# Designing an antibody against a Dyadobacter response regulator

The target is a response regulator from Dyadobacter, or possibly one domain of it. The binding site spans loops and neighbouring helices, and the binder is an antibody Fv.

Target sequence: MNEFLMRQVEIYLADDDEDDRLFLREAITSIIPGITIIEAMDGQDLVDLISRKNESRNLTLILVDMNMPRLNGLEAISIIKSKPELKNIPALMVSTSQDASLKKQAYQLGISTFITKPTTMDGYEDIARGIKICFVDQFIAGQDSSF

Starting design: VH: QVQLQQSGADLVRPGASVKLSCTASGFSLKNYFLHWVKQRPEQGLEWIGRIDERKGDIKYAPKFQDKATLTADTSSNTAYLQLSSLTSEDTAVYYCGRDNSIDSWGQGTTLTVSS VL: DIVMTQSQKLMSTSVGDRVSITCKASQIIYYLVAWYQQKPGQSPKPLIYLVSFRQTGVPDRFTGSGSGTDFTLTINNVQSDDLADYFCLQVLQLPRTFGAGTKLELK

Predicted starting complex, target first:
């Protein structure tokens, strides 16, 4: 039952650091098994991949790093938000910065959540738990009224 | 630290060709956009083109399509701008620049085309 | 091609003043604009991208605003070090296009 609904969940994961991207992927698959993860190697790759999306899954999320080549995270999200068919996809930004002004401006650009990049695997798992509780569990409950 | 080091000033005759260089340090050219920009005092800044080594894609402004050739050598982390059939209109300062919003600029190369 | 118009070519000001430099795009470019400072004999210095995001090392007296087609770079408490040319750049599409520049000078 939930395995079918979990296949309706996809996360676009953009980070140019292969290790950080791997840690996030491992944390997400451990905490939220059975969902689809689409990996992007930088901001331009993210824009290219998400623009080829034909049919929406029932839940699509973007998890994006701030510092990436070609397009940084803010630039990529600004382009995505400029497209009517994509602008409503929640975007969660991961950054090592704690600059309050940057955070405020990121929210003004349409970032849903600004997350401080962790330094431990436990921290990456906490991000995955937050995604599960705030987005995936709510989606599953809404689609499957038997819960 | 991110730096773009350009080749030195050059003086050339009309009709010749020239190849200007831009060497990156602190980052790999294969992962970033690299732009070339022309500046003349009365004409302002003009975008020549961009190379995207990761995608294998090169784009030119229409007015430079037959004038400029962009190449890169990732092993030396160096981008090149070749200008052909030089005229006095090609006398300018040429800059290389990195990424979408051009967040880093080379110091510029002055090219003088004189008969 | 997107035309970026800076209607003021030259602006005279005094130290301590507030100056607003405008840039207008010939079509909607959303937030996809950057601003540069250039002093004689130097390469352009990045100031602001995505309308309002200051580049590293840029003092907070430089602010950007606008959306769509109309964009403004504001310099509060102008310093003598701010005397330069200022250019906007659209980054929505290729070819990239710059404004013609606004020169800021002291009275």
């Amino acid at each position: 039952m939930n395995e079918f609904l979990m296949r309706q969940v996809e996360i676009y994961l953009a980070d140019d650091d292969e290790d950080d991207r791997l840690f996030l992927r491992e944390a997400i698959t451990s905490i939220i098994p059975g969902i689809t993860i689409i990996e992007a190697m930088d901001g331009q790759d993210l824009v290219d991949l998400i623009s080829r999306k034909n049919e929406s899954r029932n839940l699509t999320l973007i998890l994006v790093d701030m510092n990436m080549p070609r397009l940084n995270g803010l630039e990529a999200i600004s382009i995505i938000k400029s497209k009517p068919e994509l602008k409503n996809i929640p975007a969660l930004m991961v950054s090592t910065s704690q600059d309050a002004s940057l955070k405020k401006q990121a929210y003004q650009l349409g970032i849903s959540t600004f997350i401080t990049k962790p330094t431990t695997m436990d921290g990456y798992e906490d991000i995955a738990r937050g995604i599960k509780i705030c987005f995936v569990d709510q989606f599953i409950a809404g689609q499957d009224s038997s819960f | 630290q991110v730096q773009l080091q350009q080749s030195g000033a050059d003086l050339v005759r009309p009709g010749a060709s020239v190849k200007l260089s831009c060497t990156a340090s602190g980052f790999s050219l294969k992962n970033y956009f690299l732009h070339w920009v022309k500046q003349r005092p009365e004409q302002g800044l003009e975008w020549i083109g961009r190379i995207d080594e990761r995608k294998g894609d090169i784009k030119y402004a229409p007015k430079f399509q037959d004038k400029a050739t962009l190449t890169a050598d990732t092993s030396s982390n160096t981008a090149y701008l070749q200008l052909s059939s030089l005229t006095s209109e090609d006398t300018a300062v040429y800059y290389c620049g990195r990424d979408n919003s051009i967040d880093s600029w080379g110091q510029g190369t002055t090219l003088t085309v004189s008969s | 091609d997107i035309v970026m118009t800076q209607s003021q070519k030259l602006m005279s000001t005094s130290v301590g003043d507030r100056v607003s430099i405008t840039c207008k795009a010939s079509q909607i470019i959303y937030y996809l604009v950057a601003w540069y400072q250039q002093k004689p004999g130097q390469s352009p210095k990045p100031l602001i991208y995505l309308v309002s995001f200051r580049q590293t090392g840029v003092p907070d007296r430089f602010t950007g605003s606008g959306s769509g087609t109309d964009f403004t770079l504001t310099i509060n408490n102008v310093q003598s070090d701010d005397l330069a040319d200022y250019f906007c750049l659209q980054v929505l599409q290729l070819p990239r296009t710059f404004g013609a520049g606004t020169k800021l000078e002291l009275k």

On the target, the site includes loop residues D42 and P69 to N72, and helical residues Q44, L74, E75, S78, I79, S82, Q105 and L109. Numbering runs sequentially along each chain, rather than by an antibody scheme. All structures and effects described here come from computer modelling of the interface, not from measurement. Each design is built on the running best and compared with it.

## CDR-H1 and the second CDRs

What does heavy N to K at position 31 do?

Result: Predicted affinity increases, and this becomes the running best. Lysine rests against target P69 as asparagine did, while heavy R54 loses contact with target M41. These contacts do not explain the gain.

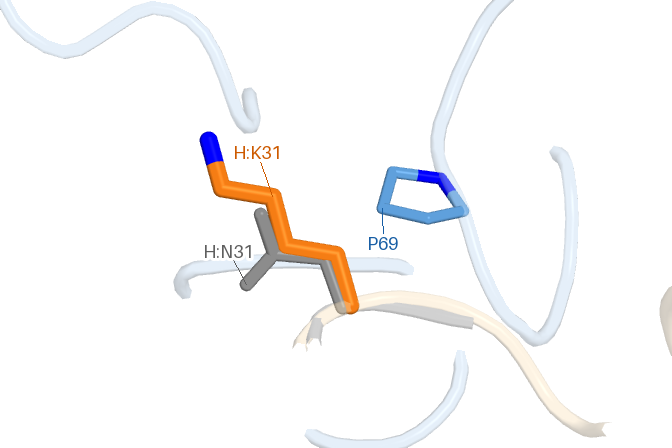
Heavy N to K at position 31 beside target P69, with the old side chain gray, the new one orange and target residues blue. Each close-up shows one of several predicted models, with close polar atoms joined by dashes; only those that persist from model to model count as bonds in the text.

What happens with heavy Y to W at position 32, heavy R to T at position 54 and light L to Y at position 50?

Result: Predicted affinity decreases sharply, and the design is dropped. No reliable complex emerges. The original residues touched target P69, formed a salt bridge with D42, and lay against L74 and E75, respectively. Crowding by larger rings or loss of the charge pair could be responsible.

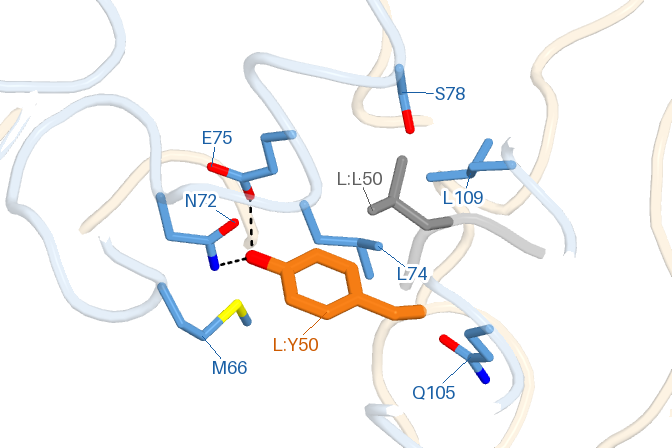
Light L to Y at position 50, near target L74, E75 and Q105.

How does heavy F to Y at position 33 fare?

Result: The mutation decreases predicted affinity and is not kept. The ring still lies against target Q44 and R70, and its hydroxyl adds a hydrogen bond to Q44. That bond may not repay the cost of taking the hydroxyl out of water.

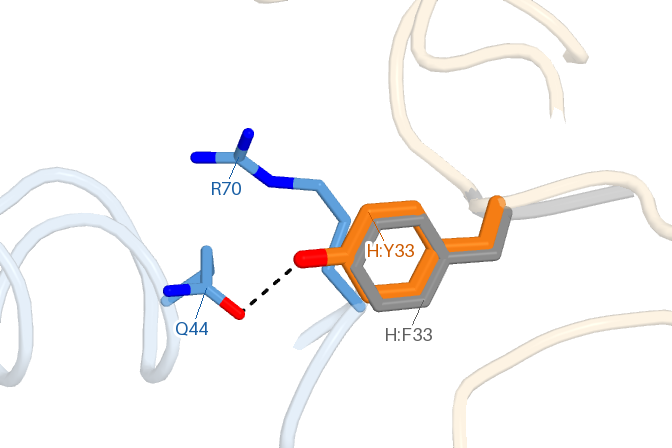
Heavy F to Y at position 33, with target Q44 and R70.

## The target's helices and the P69 loop

What comes of light F to V at position 53?

Result: Predicted affinity is essentially unchanged, so the running best stands. Phenylalanine reached target L74, L102, Q105 and L109, whereas valine reaches only L74 and Q105. The ring's extra reach seems to add little.

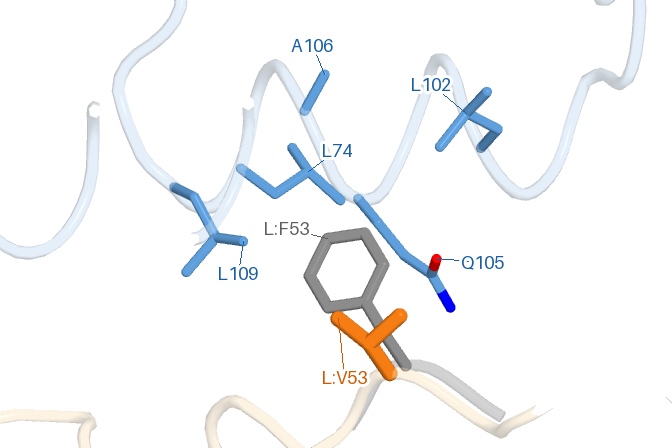
Light F to V at position 53, among target L74, L102, Q105 and L109.

What about heavy Y to D at position 32?

Result: A large decrease in predicted affinity rules it out. Aspartate keeps the contact with target P69 and hydrogen-bonds to the R70 backbone, but heavy D99 loses its own bond and packing there. The two acids may compete for one spot, and an aromatic ring probably suits proline better.

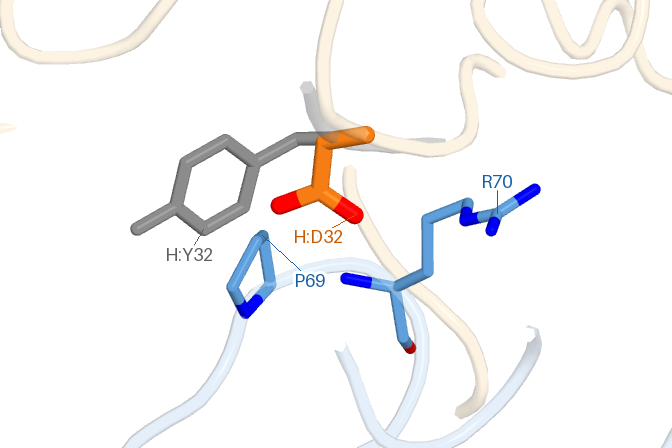
Heavy Y to D at position 32, with target P69 and R70.

What follows from heavy K to A at position 55, light L to F at position 32 and light F to V at position 53?

Result: Predicted affinity increases, and all three are carried forward. Heavy K55 only grazed target D48 and R70 in the running best, so alanine gives up little. Light F32 covers target S78 as well as I79, while light V53 again lets go of L102 and L109. Light L50 now reaches target L109, and heavy N100 gains a hydrogen bond to target E75. Since valine alone was neutral, the gain probably involves the other mutations, though neither is tested separately.

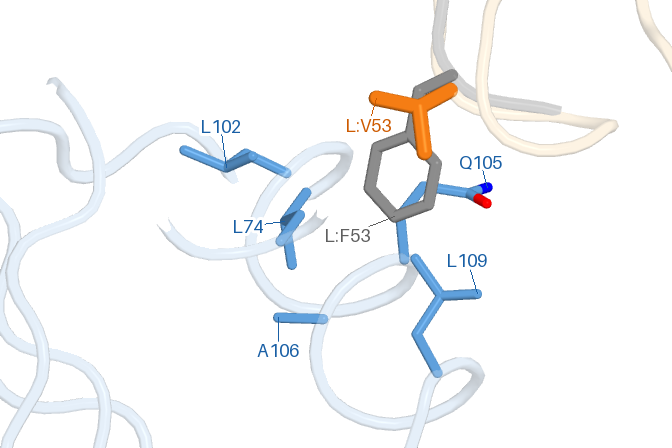
Light F to V at position 53, with target L74, L102, Q105 and L109.

## Around target R70 and N72

How does the design respond to heavy F to Q at position 33, heavy D to W at position 99 and light Y to A at position 49?

Result: Predicted affinity decreases steeply, and none is kept. The modelled binding arrangement is too uncertain to read. Previously, heavy F33 and D99 both touched target R70, with D99 bonding to its backbone, and light framework residue Y49 hydrogen-bonded to target N72. Disturbing all these together may be too much.

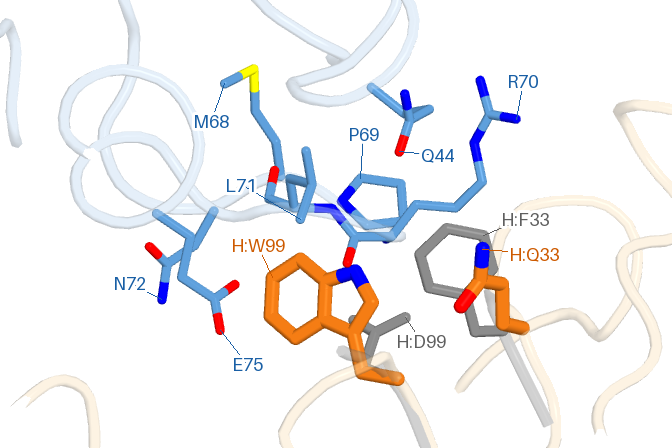
Heavy D to W at position 99 and F to Q at position 33, laid onto the earlier design's pose near target Q44, P69 and R70.

What is the effect of heavy K to M at position 31, light Y to Q at position 49 and light L to S at position 50?

Result: Predicted affinity decreases, leaving the running best in place. Heavy M31 still meets target P69. Light Q49 keeps the hydrogen bond to target N72 but loses the ring's packing against N72 and E75. Light S50 hardly reaches the target, where leucine covered L74, E75 and L109. Lost nonpolar contact is a plausible cause, though no mutation is isolated.

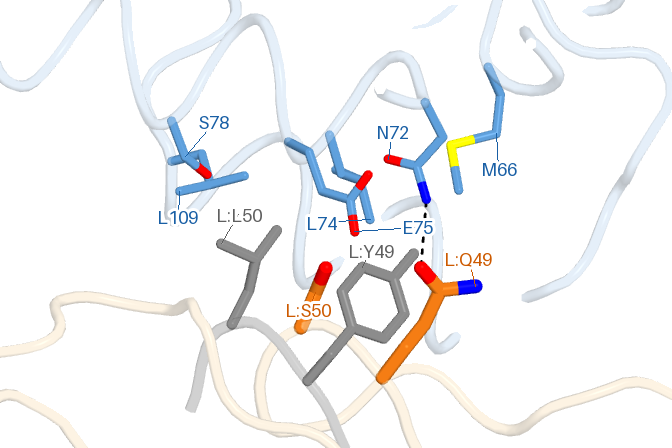
Light Y to Q at position 49 and L to S at position 50, near target N72, L74, E75 and L109.

## CDR-L1 and the heavy-chain acids

What does light Y to P at position 31 bring?

Result: An increase in predicted affinity makes this the running best. Proline touches target L109 as tyrosine did. Light F32 extends to target S82, and light S52 now bonds to target Q105 through its backbone instead of its side chain. Proline may hold the loop in a shape that seats F32 better.

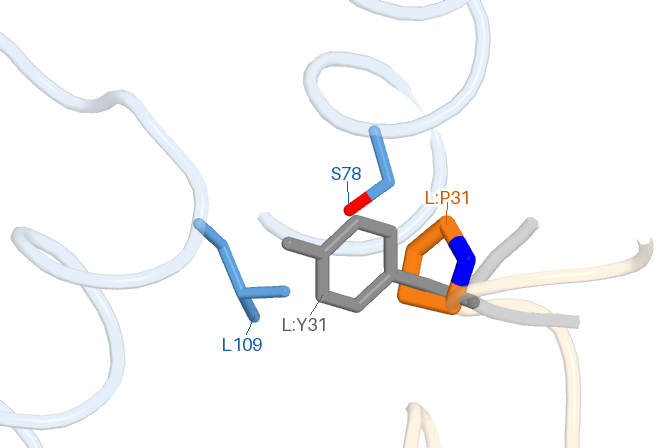
Light Y to P at position 31, with target S78 and L109.

How about heavy D to E at position 99?

Result: Predicted affinity holds about level, and aspartate stays. Glutamate preserves the bond to the target R70 backbone and also touches P69, but heavy N100 loses its backbone bond to R70. These changes may cancel.

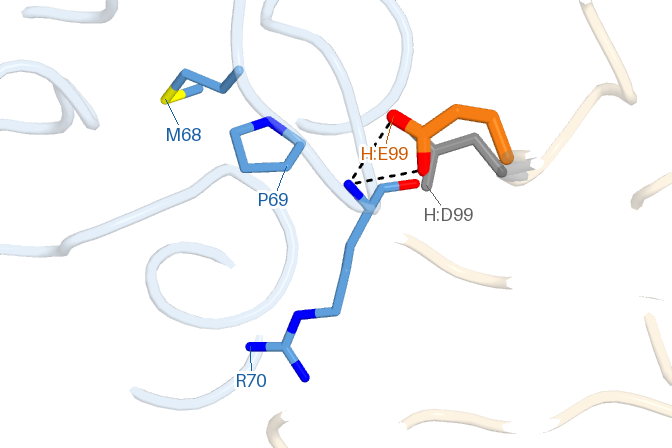
Heavy D to E at position 99, with target M68, P69 and R70.

What happens with heavy D to I at position 52?

Result: The design is set aside because predicted affinity decreases. Isoleucine touches target R70 but cannot replace aspartate's salt bridge, which suggests that the charge matters. Heavy F33 also loses contact with target Q44, and heavy R54 with R70.

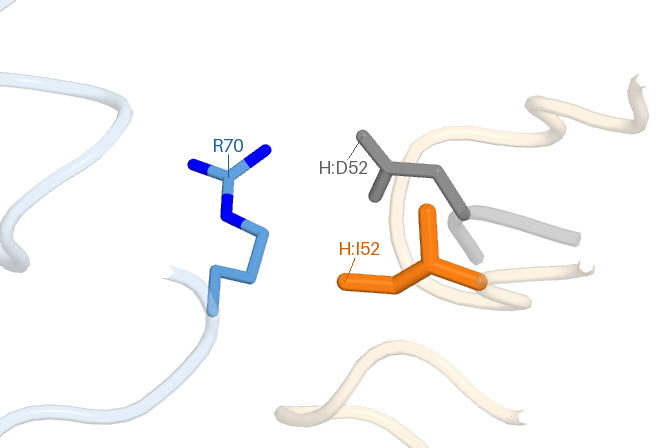
Heavy D to I at position 52, beside target R70.

## The light-chain surface

What comes of three light mutations, Y to N at position 30, Y to F at position 49 and V to I at position 53?

Result: There is little change in predicted affinity, and none is adopted. Light Y30 only brushed the target, and asparagine makes no lasting contact. Light F49 packs against target N72 and E75 without the hydrogen bond, while light I53 keeps target Q105 but loses L74. Alongside the glutamine design, this hints that the ring at 49 matters more than its hydroxyl.

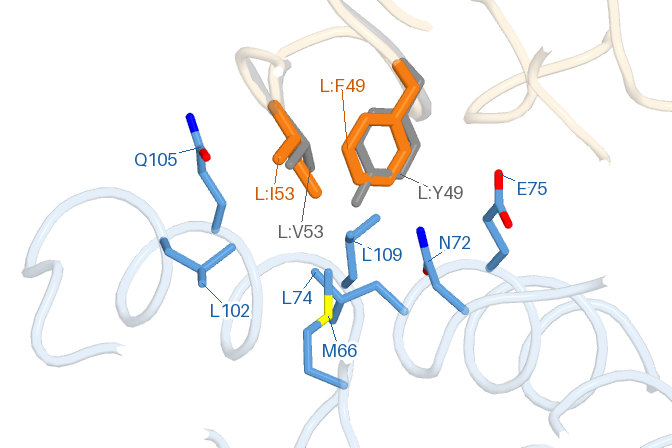
Light Y to F at position 49 and V to I at position 53, near target N72, L74, E75 and Q105.

And light S to L at position 52?

Result: Predicted affinity stays much the same, so serine remains. The backbone bond to target Q105 persists, and leucine adds packing against Q105 and L109 without evident benefit.

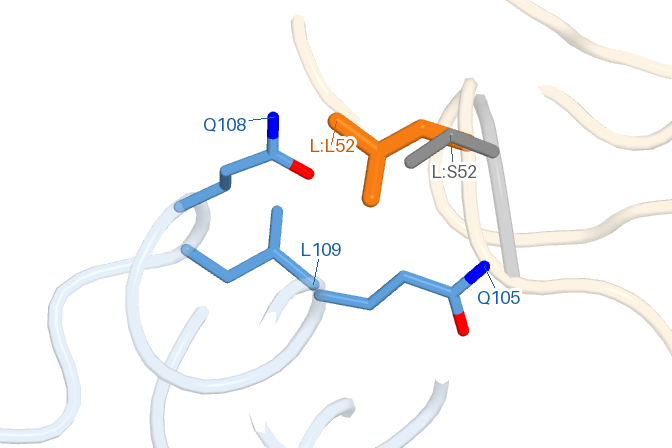
Light S to L at position 52, with target Q105, Q108 and L109.

## CDR-H1 and CDR-H3

How does heavy Y to D at position 32 fare on the current running best?

Result: Predicted affinity decreases, and tyrosine is retained. Aspartate again touches target P69 and bonds to the R70 backbone, while heavy D99 loses its hold on R70. The repeat supports the idea of competing acids.

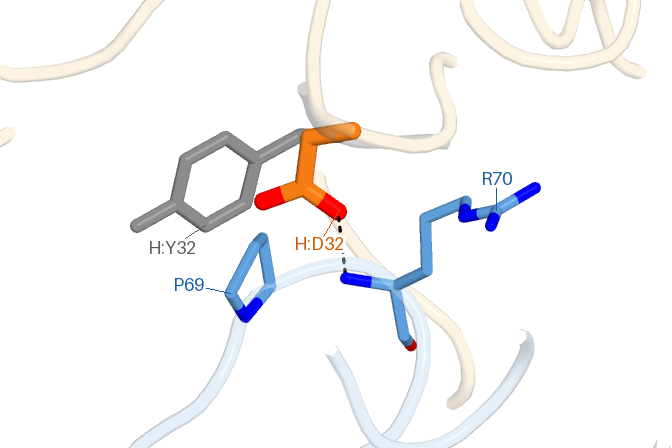
Heavy Y to D at position 32, next to target P69 and R70.

What does heavy S to E at position 101 do?

Result: It decreases predicted affinity and is discarded. Serine hydrogen-bonded to target E75, whereas glutamate puts a negative charge beside that acid. Heavy N100 also loses its bonds to target R70 and E75, so repulsion may unsettle the loop.

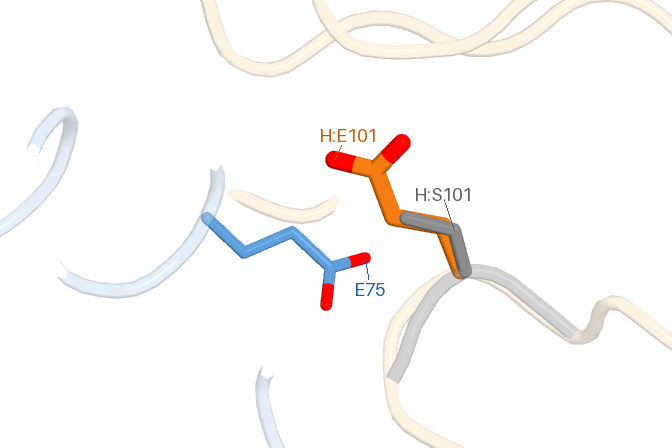
Heavy S to E at position 101, beside target E75.

## What the target wants

The overall best carries heavy K31 and A55 with light P31, F32 and V53. Its modelled interface is confident, and its predicted affinity is far above that of the starting design.

Final design: VH: QVQLQQSGADLVRPGASVKLSCTASGFSLKKYFLHWVKQRPEQGLEWIGRIDERAGDIKYAPKFQDKATLTADTSSNTAYLQLSSLTSEDTAVYYCGRDNSIDSWGQGTTLTVSS VL: DIVMTQSQKLMSTSVGDRVSITCKASQIIYPFVAWYQQKPGQSPKPLIYLVSVRQTGVPDRFTGSGSGTDFTLTINNVQSDDLADYFCLQVLQLPRTFGAGTKLELK

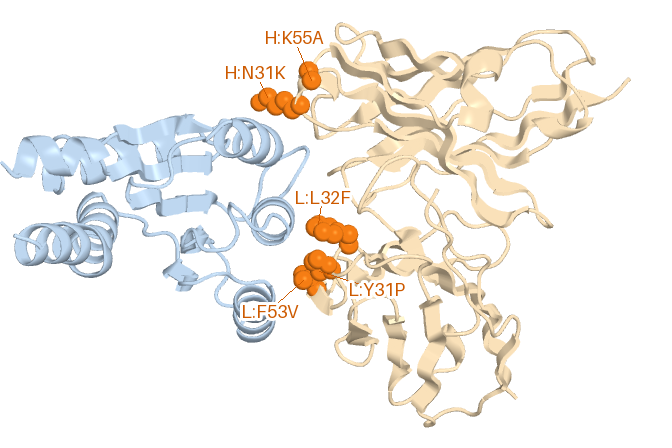
The final complex, with the target pale blue, the binder pale orange and side chains that differ from the start as orange spheres.

Around target P69 and R70, the predictions favor lysine at heavy 31, tyrosine at 32, phenylalanine at 33, aspartate at 52 and either acid at 99. Target E75 is best met by neutral hydrogen-bond donors, as at heavy N100 and S101.

Along the helices, they favor proline at light 31 and, on evidence from combined mutations, phenylalanine at 32, a ring at 49 and leucine at 50. Light 52 and 53 tolerate different sizes.

The predictions argue against acids at heavy 32 or 101, a hydroxyl on the heavy 33 ring, and losing the salt bridge to target R70. Extra contacts alone do not reliably increase predicted affinity.